# Reshaping a minibinder for lachrymatory factor synthase

The target is lachrymatory factor synthase from Aristolochia.

Target sequence: MEEGAQSRAVKWEGKAINHLRAASADKVWSLLEDFVSAQKWILNVETCYLVEGERNRVGCVRYCAGSLDPSVTAWAKEKLTAIDPGQRTLTYAIVDNNAGFGDYAATLKVLSDVEEGCAIEWSFVCDPVGAFSEDHFKSYFDLLAKTMAQRMEAELQATD

Starting binder: NERIEEIEEKIKRAEERIKELKEIAEESDGDGDVSEDIEEIIAELELVLFALMIKLNILLRSQ

A model of the two together, with the target as the first chain:
Amino acid sequence: MEEGAQSRAVKWEGKAINHLRAASADKVWSLLEDFVSAQKWILNVETCYLVEGERNRVGCVRYCAGSLDPSVTAWAKEKLTAIDPGQRTLTYAIVDNNAGFGDYAATLKVLSDVEEGCAIEWSFVCDPVGAFSEDHFKSYFDLLAKTMAQRMEAELQATD
Amino acid sequence: NERIEEIEEKIKRAEERIKELKEIAEESDGDGDVSEDIEEIIAELELVLFALMIKLNILLRSQ
Repeated sequence: MEEGAQSRAVKWEGKAINHLRAASADKVWSLLEDFVSAQKWILNVETCYLVEGERNRVGCVRYCAGSLDPSVTAWAKEKLTAIDPGQRTLTYAIVDNNAGFGDYAATLKVLSDVEEGCAIEWSFVCDPVGAFSEDHFKSYFDLLAKTMAQRMEAELQATD
Repeated sequence: NERIEEIEEKIKRAEERIKELKEIAEESDGDGDVSEDIEEIIAELELVLFALMIKLNILLRSQ
């Protein structure tokens, strides 16, 4: 038996690091730890609200949705699986969706050991996503990560 | 309702356009202003491509 096989299921993995040179790690973390506010930061998410559990506690599930065009709404339910304020890290997983994500899990971390400000590290692992190539999926992920960092930095600067 | 074939054709066109723009950006590498303008257009097209791919996924799963 040759291939597909390569003896294990194929997984996609990615990581993006974006610097917020004008924002402190604690302030950025305060935005990130509010898990049920994804529509403020995540490109293409227009709606986000709690559907299970206690807001921002491990086990809670956020519903995220966006209209790709008038005929299609993409949505996902995402469970907060771990949060560590001391390490400024949280992990979540998609538990239901209509867009073909399988076994998707992600980690967000705020890094403070940078020359100026802070950085956000966003990483994921998932099964291949249907219509995508891995390269296109990673490009989209990178755009999401960059946009989130930009939005958070802008938000924090506007309140200064 | 937009058909799967129509979505697939739009994806193909967007991929072709992105390839063309990346080639132009490489040829303009010495001109920072031109390269940045092209990169913005590429980013917008990648957003469109993402939406089309997710839409295709949703439709294929509903068959």

All structures and binding changes here are computed predictions, not experimental observations.

## 1. Positions 43 and 51

In the binder's second helix, p.Ala43Ser and p.Ala51Tyr replace alanines that graze target Leu143 and rest against target Leu68, respectively. Predicted binding is unchanged, so the starting design remains the current lead. Tyr51 also reaches target Asn44, but binder Ile54 loses target Phe101, perhaps offsetting the gain.

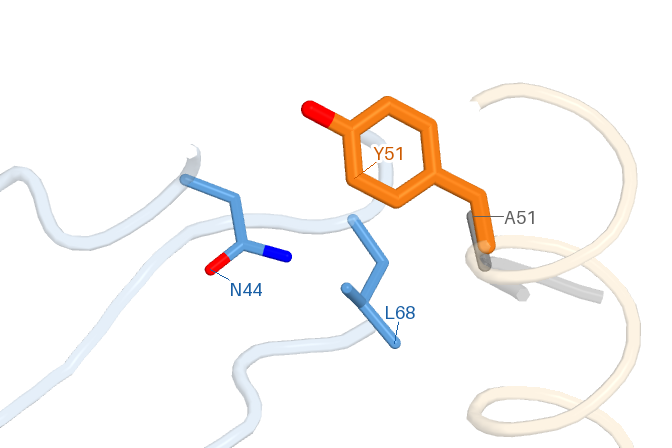
The p.Ala51Tyr substitution near target Asn44 and Leu68, with the old side chain gray, the new one orange and target residues blue. Throughout, dashed lines are the polar contacts of just the one model drawn; the description keeps to bonds found in a majority of the models.

## 2. Positions 15 and 53

The substitution p.Glu15Asp shortens a first-helix hydrogen-bond partner of target His136, while p.Met53Gln replaces a second-helix contact with target Phe132 and His136. The pair is expected neither to help nor to hurt. Asp15 keeps the bond and Gln53 still meets Phe132, which may suffice.

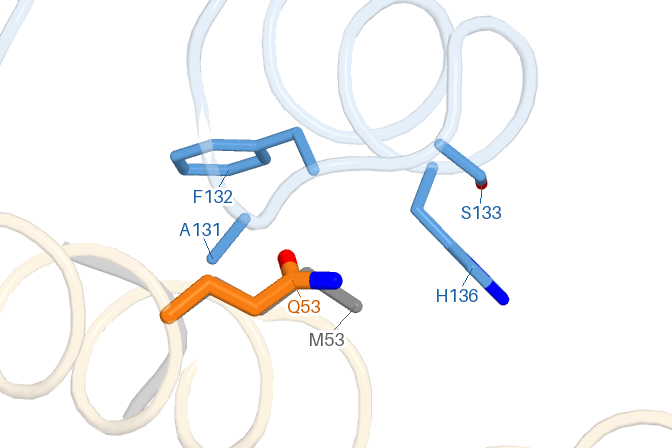
Binder p.Met53Gln beside target Phe132 and His136.

## 3. Positions 58 and 61

Near the second helix's end, Ile58 nestles against target Val72, Ala74 and Asn98, and Arg61 against Gly100. With p.Ile58Ser and p.Arg61Asn, the variant is predicted to bind worse. Neither new residue holds a contact, and the binder shifts. Serine is probably too small and polar for this largely nonpolar patch.

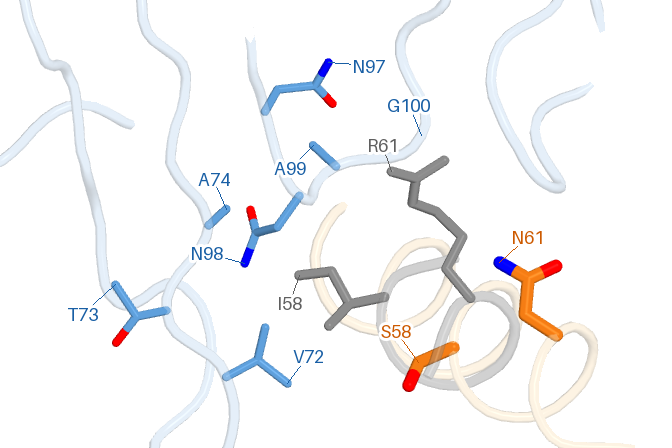
Binder p.Ile58Ser and p.Arg61Asn near target Val72, Ala74, Asn98 and Gly100.

## 4. Positions 58 and 61 again

The same two residues undergo p.Ile58Trp and p.Arg61Gln. Predicted binding stays level. Gln61 lets go of the target, but Trp58 covers target Val72 and hydrogen-bonds to the Asn98 backbone. Keeping this patch occupied seems to matter more than keeping Arg61.

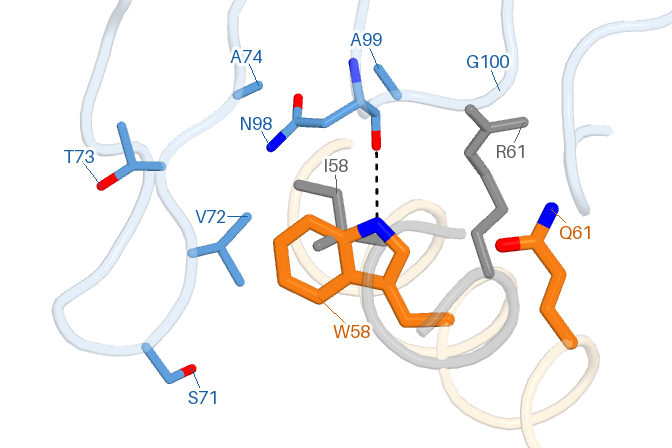
Binder p.Ile58Trp and p.Arg61Gln near target Val72, Asn98 and Gly100.

## 5. Positions 51, 57 and 58

Here p.Ala51Leu and p.Ile58Leu accompany p.Asn57Lys, which removes second-helix hydrogen bonds to the backbone of target Ala99 and Ala131. Together they are predicted to weaken binding. Leu51 retains target Leu68, but Lys57 meets only Gly100 and Leu58 only Asn98. Either the lost bonds or the thinner packing could be responsible.

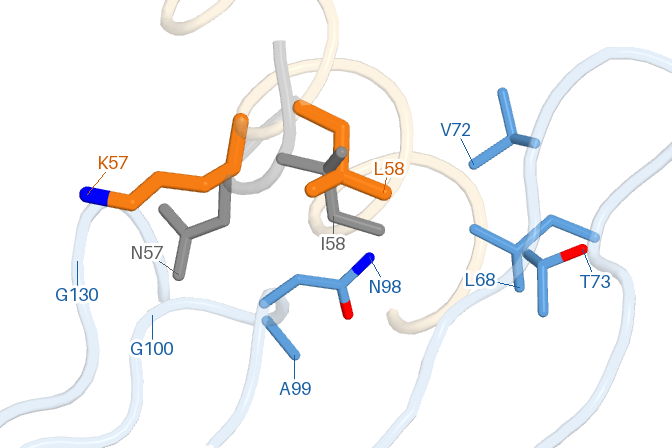
Binder p.Ile58Leu and p.Asn57Lys near target Val72, Asn98, Ala99 and Gly100.

## 6. Positions 43 and 46

The substitutions p.Ala43Glu and p.Glu46Tyr alter second-helix residues that only brush Leu143 and Ser139 on a target helix. This variant is predicted to bind better and becomes the current lead. Glu43 lies against Leu143 and forms a salt bridge with target Lys146, while Tyr46 settles onto Ser139. Both plausibly contribute by turning marginal contacts into firm ones.

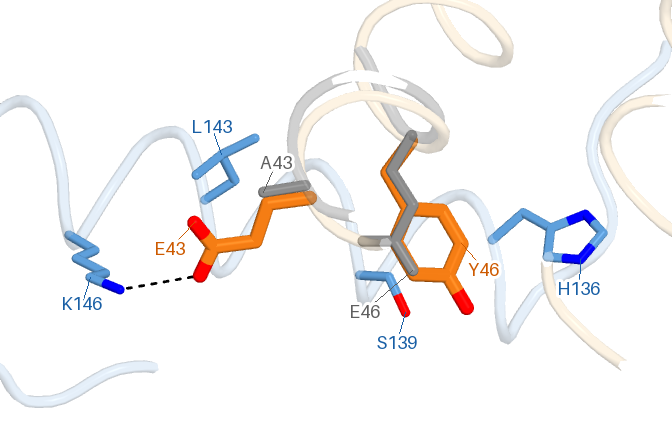
Binder p.Glu46Tyr and p.Ala43Glu near target Ser139, Leu143 and Lys146.

## 7. Positions 49, 50 and 53

Mid-helix, Leu49 touches target His136, Phe50 touches Phe132 and Tyr140, and Met53 touches Phe132 and His136. Applying p.Leu49Tyr, p.Phe50Trp and p.Met53Asn leaves predicted binding similar. Trp50 adds target Asn44 and Phe101, and both Tyr49 and Asn53 hydrogen-bond to target backbone. Losses elsewhere, including binder Glu15's bond to His136, may cancel these gains.

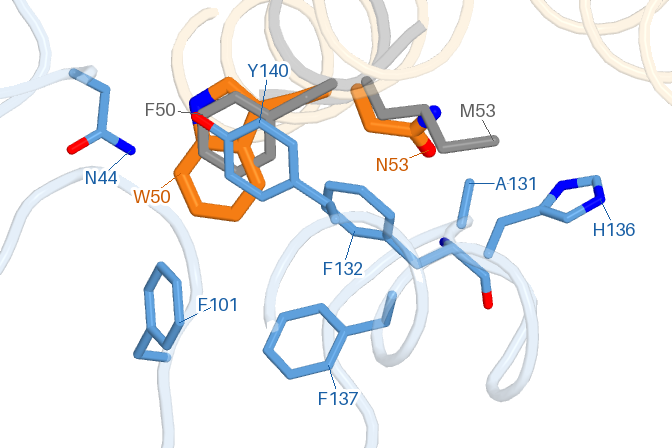
Binder p.Phe50Trp and p.Met53Asn among target Asn44, Phe101, Phe132 and Tyr140.

## 8. Positions 29, 43 and 57

In a binder loop without lasting target contacts, p.Asp29Lys reverses a charge; p.Glu43Ala removes the salt bridge, and p.Asn57Thr replaces the backbone-bonding asparagine. No clear change in binding is predicted. Ala43 disengages, while Thr57 keeps the bond to target Ala131. The bridge appears dispensable in this combination.

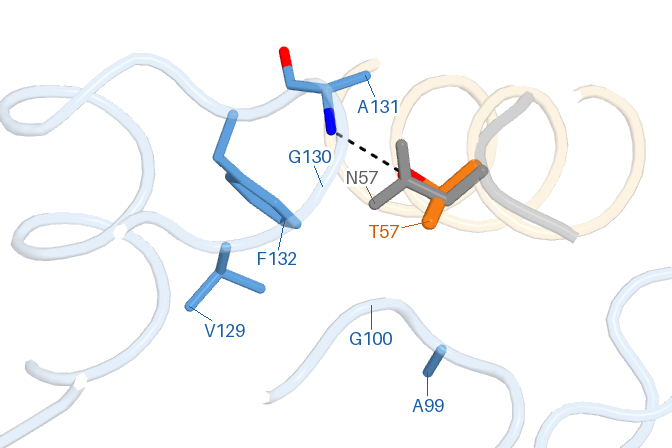
Binder p.Asn57Thr beside target Ala99, Gly130 and Ala131.

## 9. Positions 53 and 54

Next, p.Met53Phe comes with p.Ile54Leu, at a residue surrounded by target Leu68, Ala99, Phe101 and Phe132. The variant is predicted to bind about as well as the current lead. Phe53 meets target Ala131 and Phe132, and Leu54 keeps all its neighbors but Ala99, so hydrophobic packing seems largely preserved.

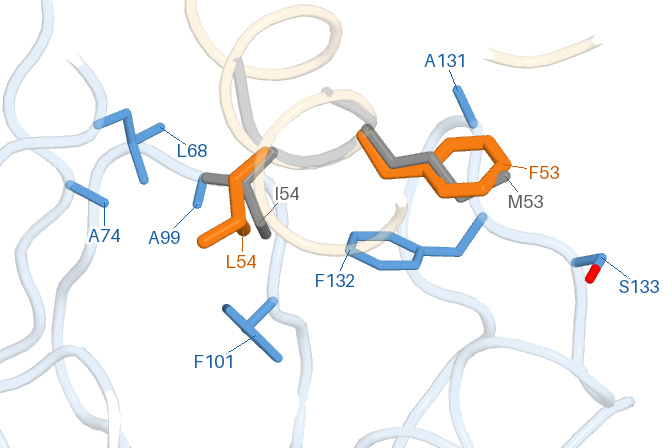
Binder p.Ile54Leu and p.Met53Phe near target Leu68, Phe101, Ala131 and Phe132.

## 10. Positions 55 and 56

Binder Lys55 forms a salt bridge with target Asp69 and touches Val72, while Leu56 leans on Ala131. Introducing p.Lys55Ser and p.Leu56Val is expected to hurt. Ser55 only skims its partners and Val56 falls out of reach, so the combined loss is the likely cause.

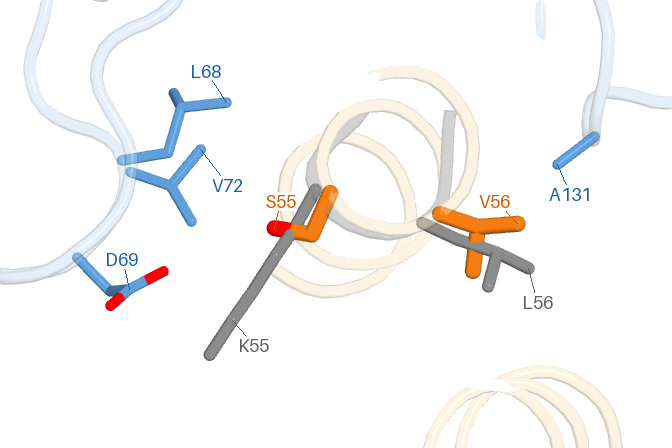
Binder p.Lys55Ser and p.Leu56Val near target Asp69, Val72 and Ala131.

## 11. Positions 47 and 56

The substitution p.Leu47Val trims a second-helix contact with target Tyr140 and Leu143, and p.Leu56Gln changes the residue against Ala131. Predicted binding holds steady. Both new residues touch the target only lightly; a new hydrogen bond from binder Tyr46 to target Ser139 may compensate.

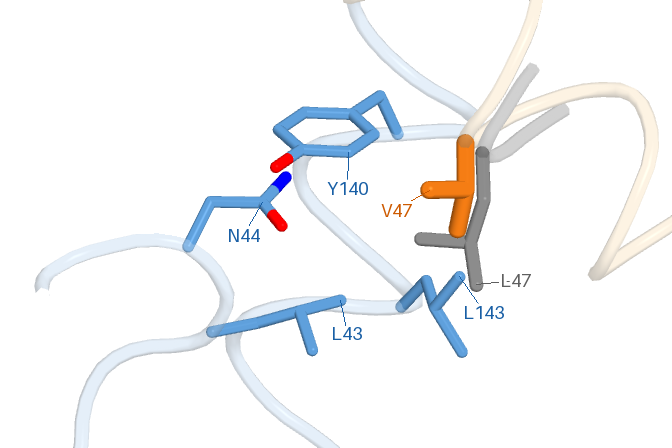
Binder p.Leu47Val near target Leu43, Tyr140 and Leu143.

## 12. Positions 50, 55 and 56

Here p.Phe50Ala removes the ring against target Phe132 and Tyr140, p.Lys55Ala removes the Asp69 bridge, and p.Leu56Met changes the Ala131 contact. The net predicted effect is negligible. Ala50 and Met56 keep their neighbors, and Ala55 still touches Asp69. The contacts do not explain why losing the ring costs so little, but this bridge looks nonessential.

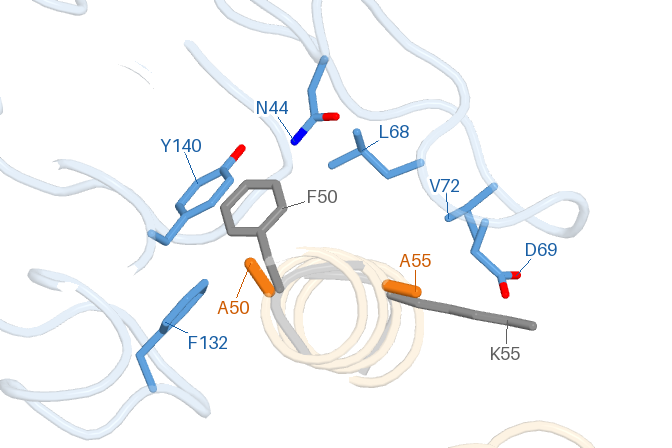
Binder p.Phe50Ala and p.Lys55Ala near target Asp69, Phe132 and Tyr140.

## 13. Positions 49, 50 and 54

The substitutions p.Leu49Trp, p.Phe50Leu and p.Ile54Lys alter the residues facing target His136, Tyr140 and the Leu68–Phe101 cluster, respectively. The variant is predicted to bind far worse, and no reliable bound arrangement emerges. Burying Lys54's charge among hydrophobic residues is a plausible cause, though the other substitutions may share the blame.

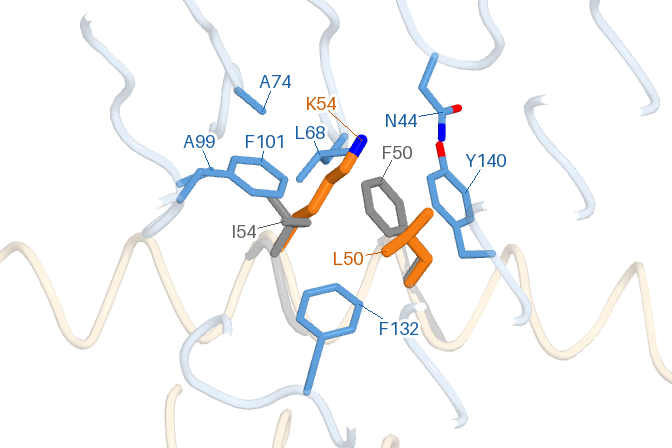
Binder p.Ile54Lys and p.Phe50Leu, overlaid on the earlier design's pose near target Leu68, Phe101, Phe132 and Tyr140.

## 14. Positions 47 and 50

Leu47, against target Tyr140 and Leu143, and Phe50, against Phe132 and Tyr140, undergo p.Leu47Ile and p.Phe50Tyr. The pair is predicted to strengthen binding, giving a new current lead. Ile47 sits between target Leu43 and Leu143, Tyr50 adds target Asn44, and binder Tyr46 hydrogen-bonds to Ser139. Tyrosine may suit this spot by keeping the aromatic packing while offering a polar tip.

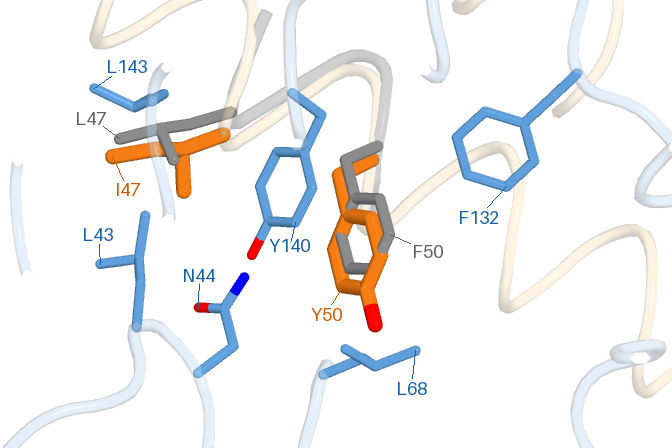
Binder p.Leu47Ile and p.Phe50Tyr among target Leu43, Asn44, Tyr140 and Leu143.

## 15. Positions 3, 46 and 47

The substitutions p.Arg3Leu, in the first helix, and p.Tyr46Leu remove hydrogen bonds to target Ser71 and Ser139, while p.Ile47Leu alters the contact with both target leucines. Much weaker binding is predicted. Leu47 keeps those partners, but Leu3 and Leu46 disengage, pointing to the lost polar contacts as a likely cause.

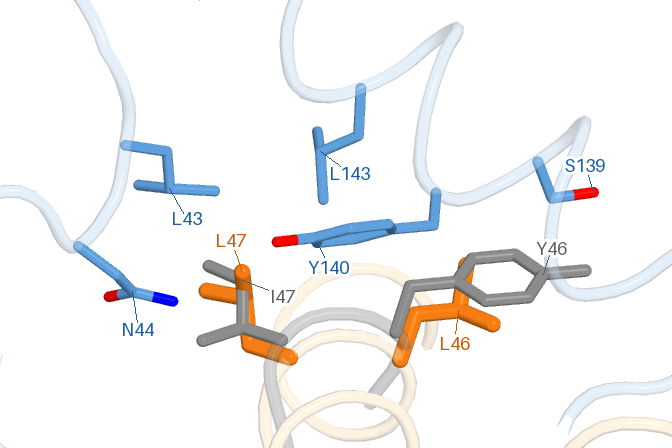
Binder p.Ile47Leu and p.Tyr46Leu near target Leu43, Ser139 and Leu143.

## 16. Positions 51 and 57

Now p.Ala51Pro changes the residue against target Leu68, and p.Asn57Gln lengthens the one bonded to Ala99 and Ala131. These are expected to hurt. Gln57 preserves both bonds, whereas Pro51 only grazes Leu68. Proline lacks the backbone hydrogen a helix needs, making it the likelier culprit.

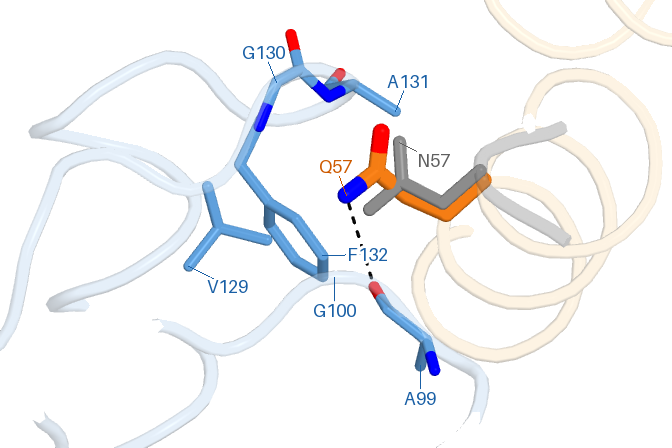
Binder p.Asn57Gln beside target Ala99, Gly130 and Ala131.

## 17. Positions 43 and 46

With p.Glu43Arg and p.Tyr46Phe, the partner of target Lys146 reverses charge and the partner of Ser139 loses its hydroxyl. The variant is predicted to bind worse. Arg43 puts a positive charge near Lys146, and Phe46 makes no lasting contact. Repulsion and the missing hydrogen bond may both count.

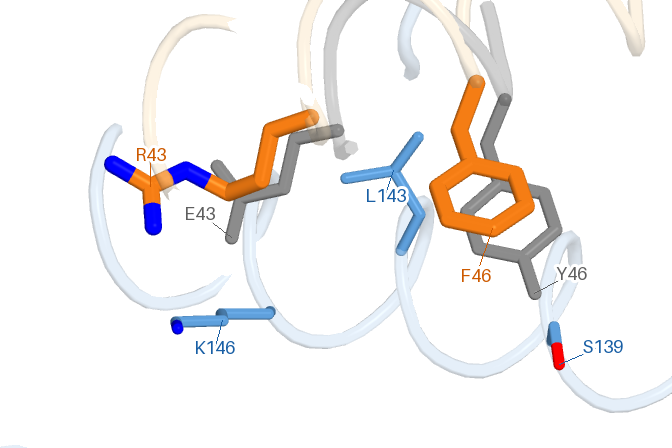
Binder p.Glu43Arg and p.Tyr46Phe near target Ser139 and Lys146.

## 18. Positions 43, 50 and 57

This variant combines p.Glu43Tyr at the Lys146 bridge, p.Tyr50Leu against target Asn44, Phe132 and Tyr140, and p.Asn57Thr at the backbone bonds. It is predicted to weaken binding greatly. The bridge, the Asn44 contact and both bonds disappear. Since variant 8 tolerates Thr57 without the bridge, Leu50 or accumulated losses may be responsible.

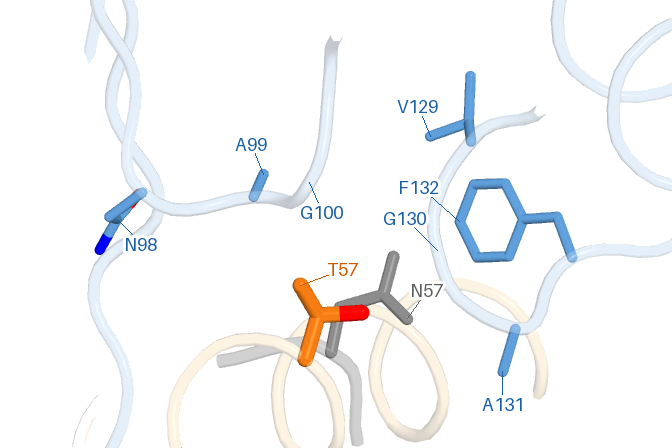
Binder p.Asn57Thr near target Ala99, Gly130 and Ala131.

## 19. Positions 51, 53 and 61

The substitutions p.Ala51Lys, p.Met53Val and p.Arg61Lys change residues touching target Leu68, the Ala131–Phe132–His136 patch and Gly100, respectively. They are expected to help and are carried forward. Lys51 keeps Leu68, Val53 keeps Ala131 and Phe132, and Lys61 brushes Asn97. Binder Tyr46 gains His136 and Leu49 gains Phe132, possibly helped by the smaller valine, but other contacts vanish and the explanation is uncertain.

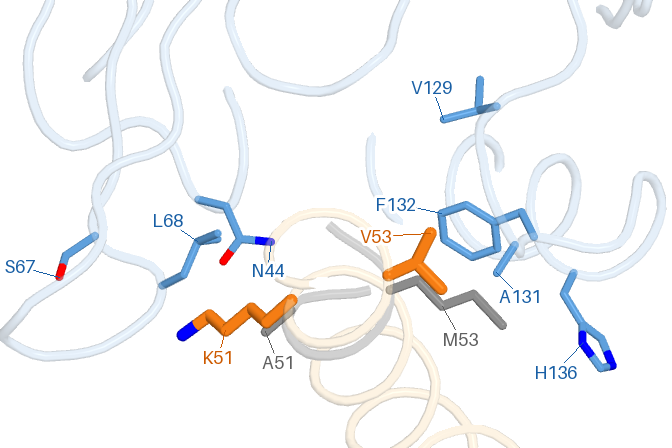
Binder p.Met53Val and p.Ala51Lys near target Leu68, Ala131 and Phe132.

## What this target wants

Variant 19, which retains the substitutions of variants 6 and 14, is the best overall and is predicted to bind far better than the starting design.

Final binder: NERIEEIEEKIKRAEERIKELKEIAEESDGDGDVSEDIEEIIEELYIVLYKLVIKLNILLKSQ

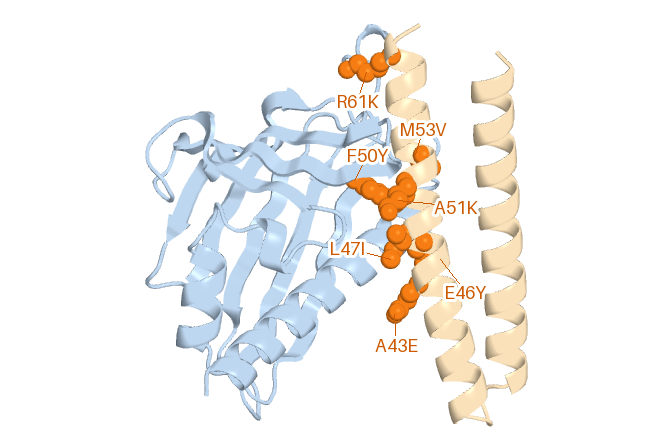
The final complex, with the target pale blue, the binder pale orange and side chains that differ from the start as orange spheres.

The binder's second helix carries the interface. The predictions favor hydrophobic side chains at its center: Ile47 between target Leu43 and Leu143, Ile54 against Leu68 and Ala99, and Ile58 on Val72 and Ala74. They also favor tyrosines at binder positions 46 and 50, facing target Ser139 and the Asn44–Phe132–Tyr140 patch, although position 50 can tolerate tryptophan or alanine.

Around this core, the preferred design pairs Glu43 with target Lys146 and Lys55 with target Asp69, though neither bridge appears essential. Asn57 bonds to target backbone, while binder Lys51 and Val53 cover Leu68 and Phe132.

Because substitutions come in groups, the warnings are inferences. The predictions argue against a buried charge at binder position 54, a positive charge at 43, proline at 51, leucine at 50, a small polar residue at 58, and replacing Tyr46 with a side chain that cannot hydrogen-bond.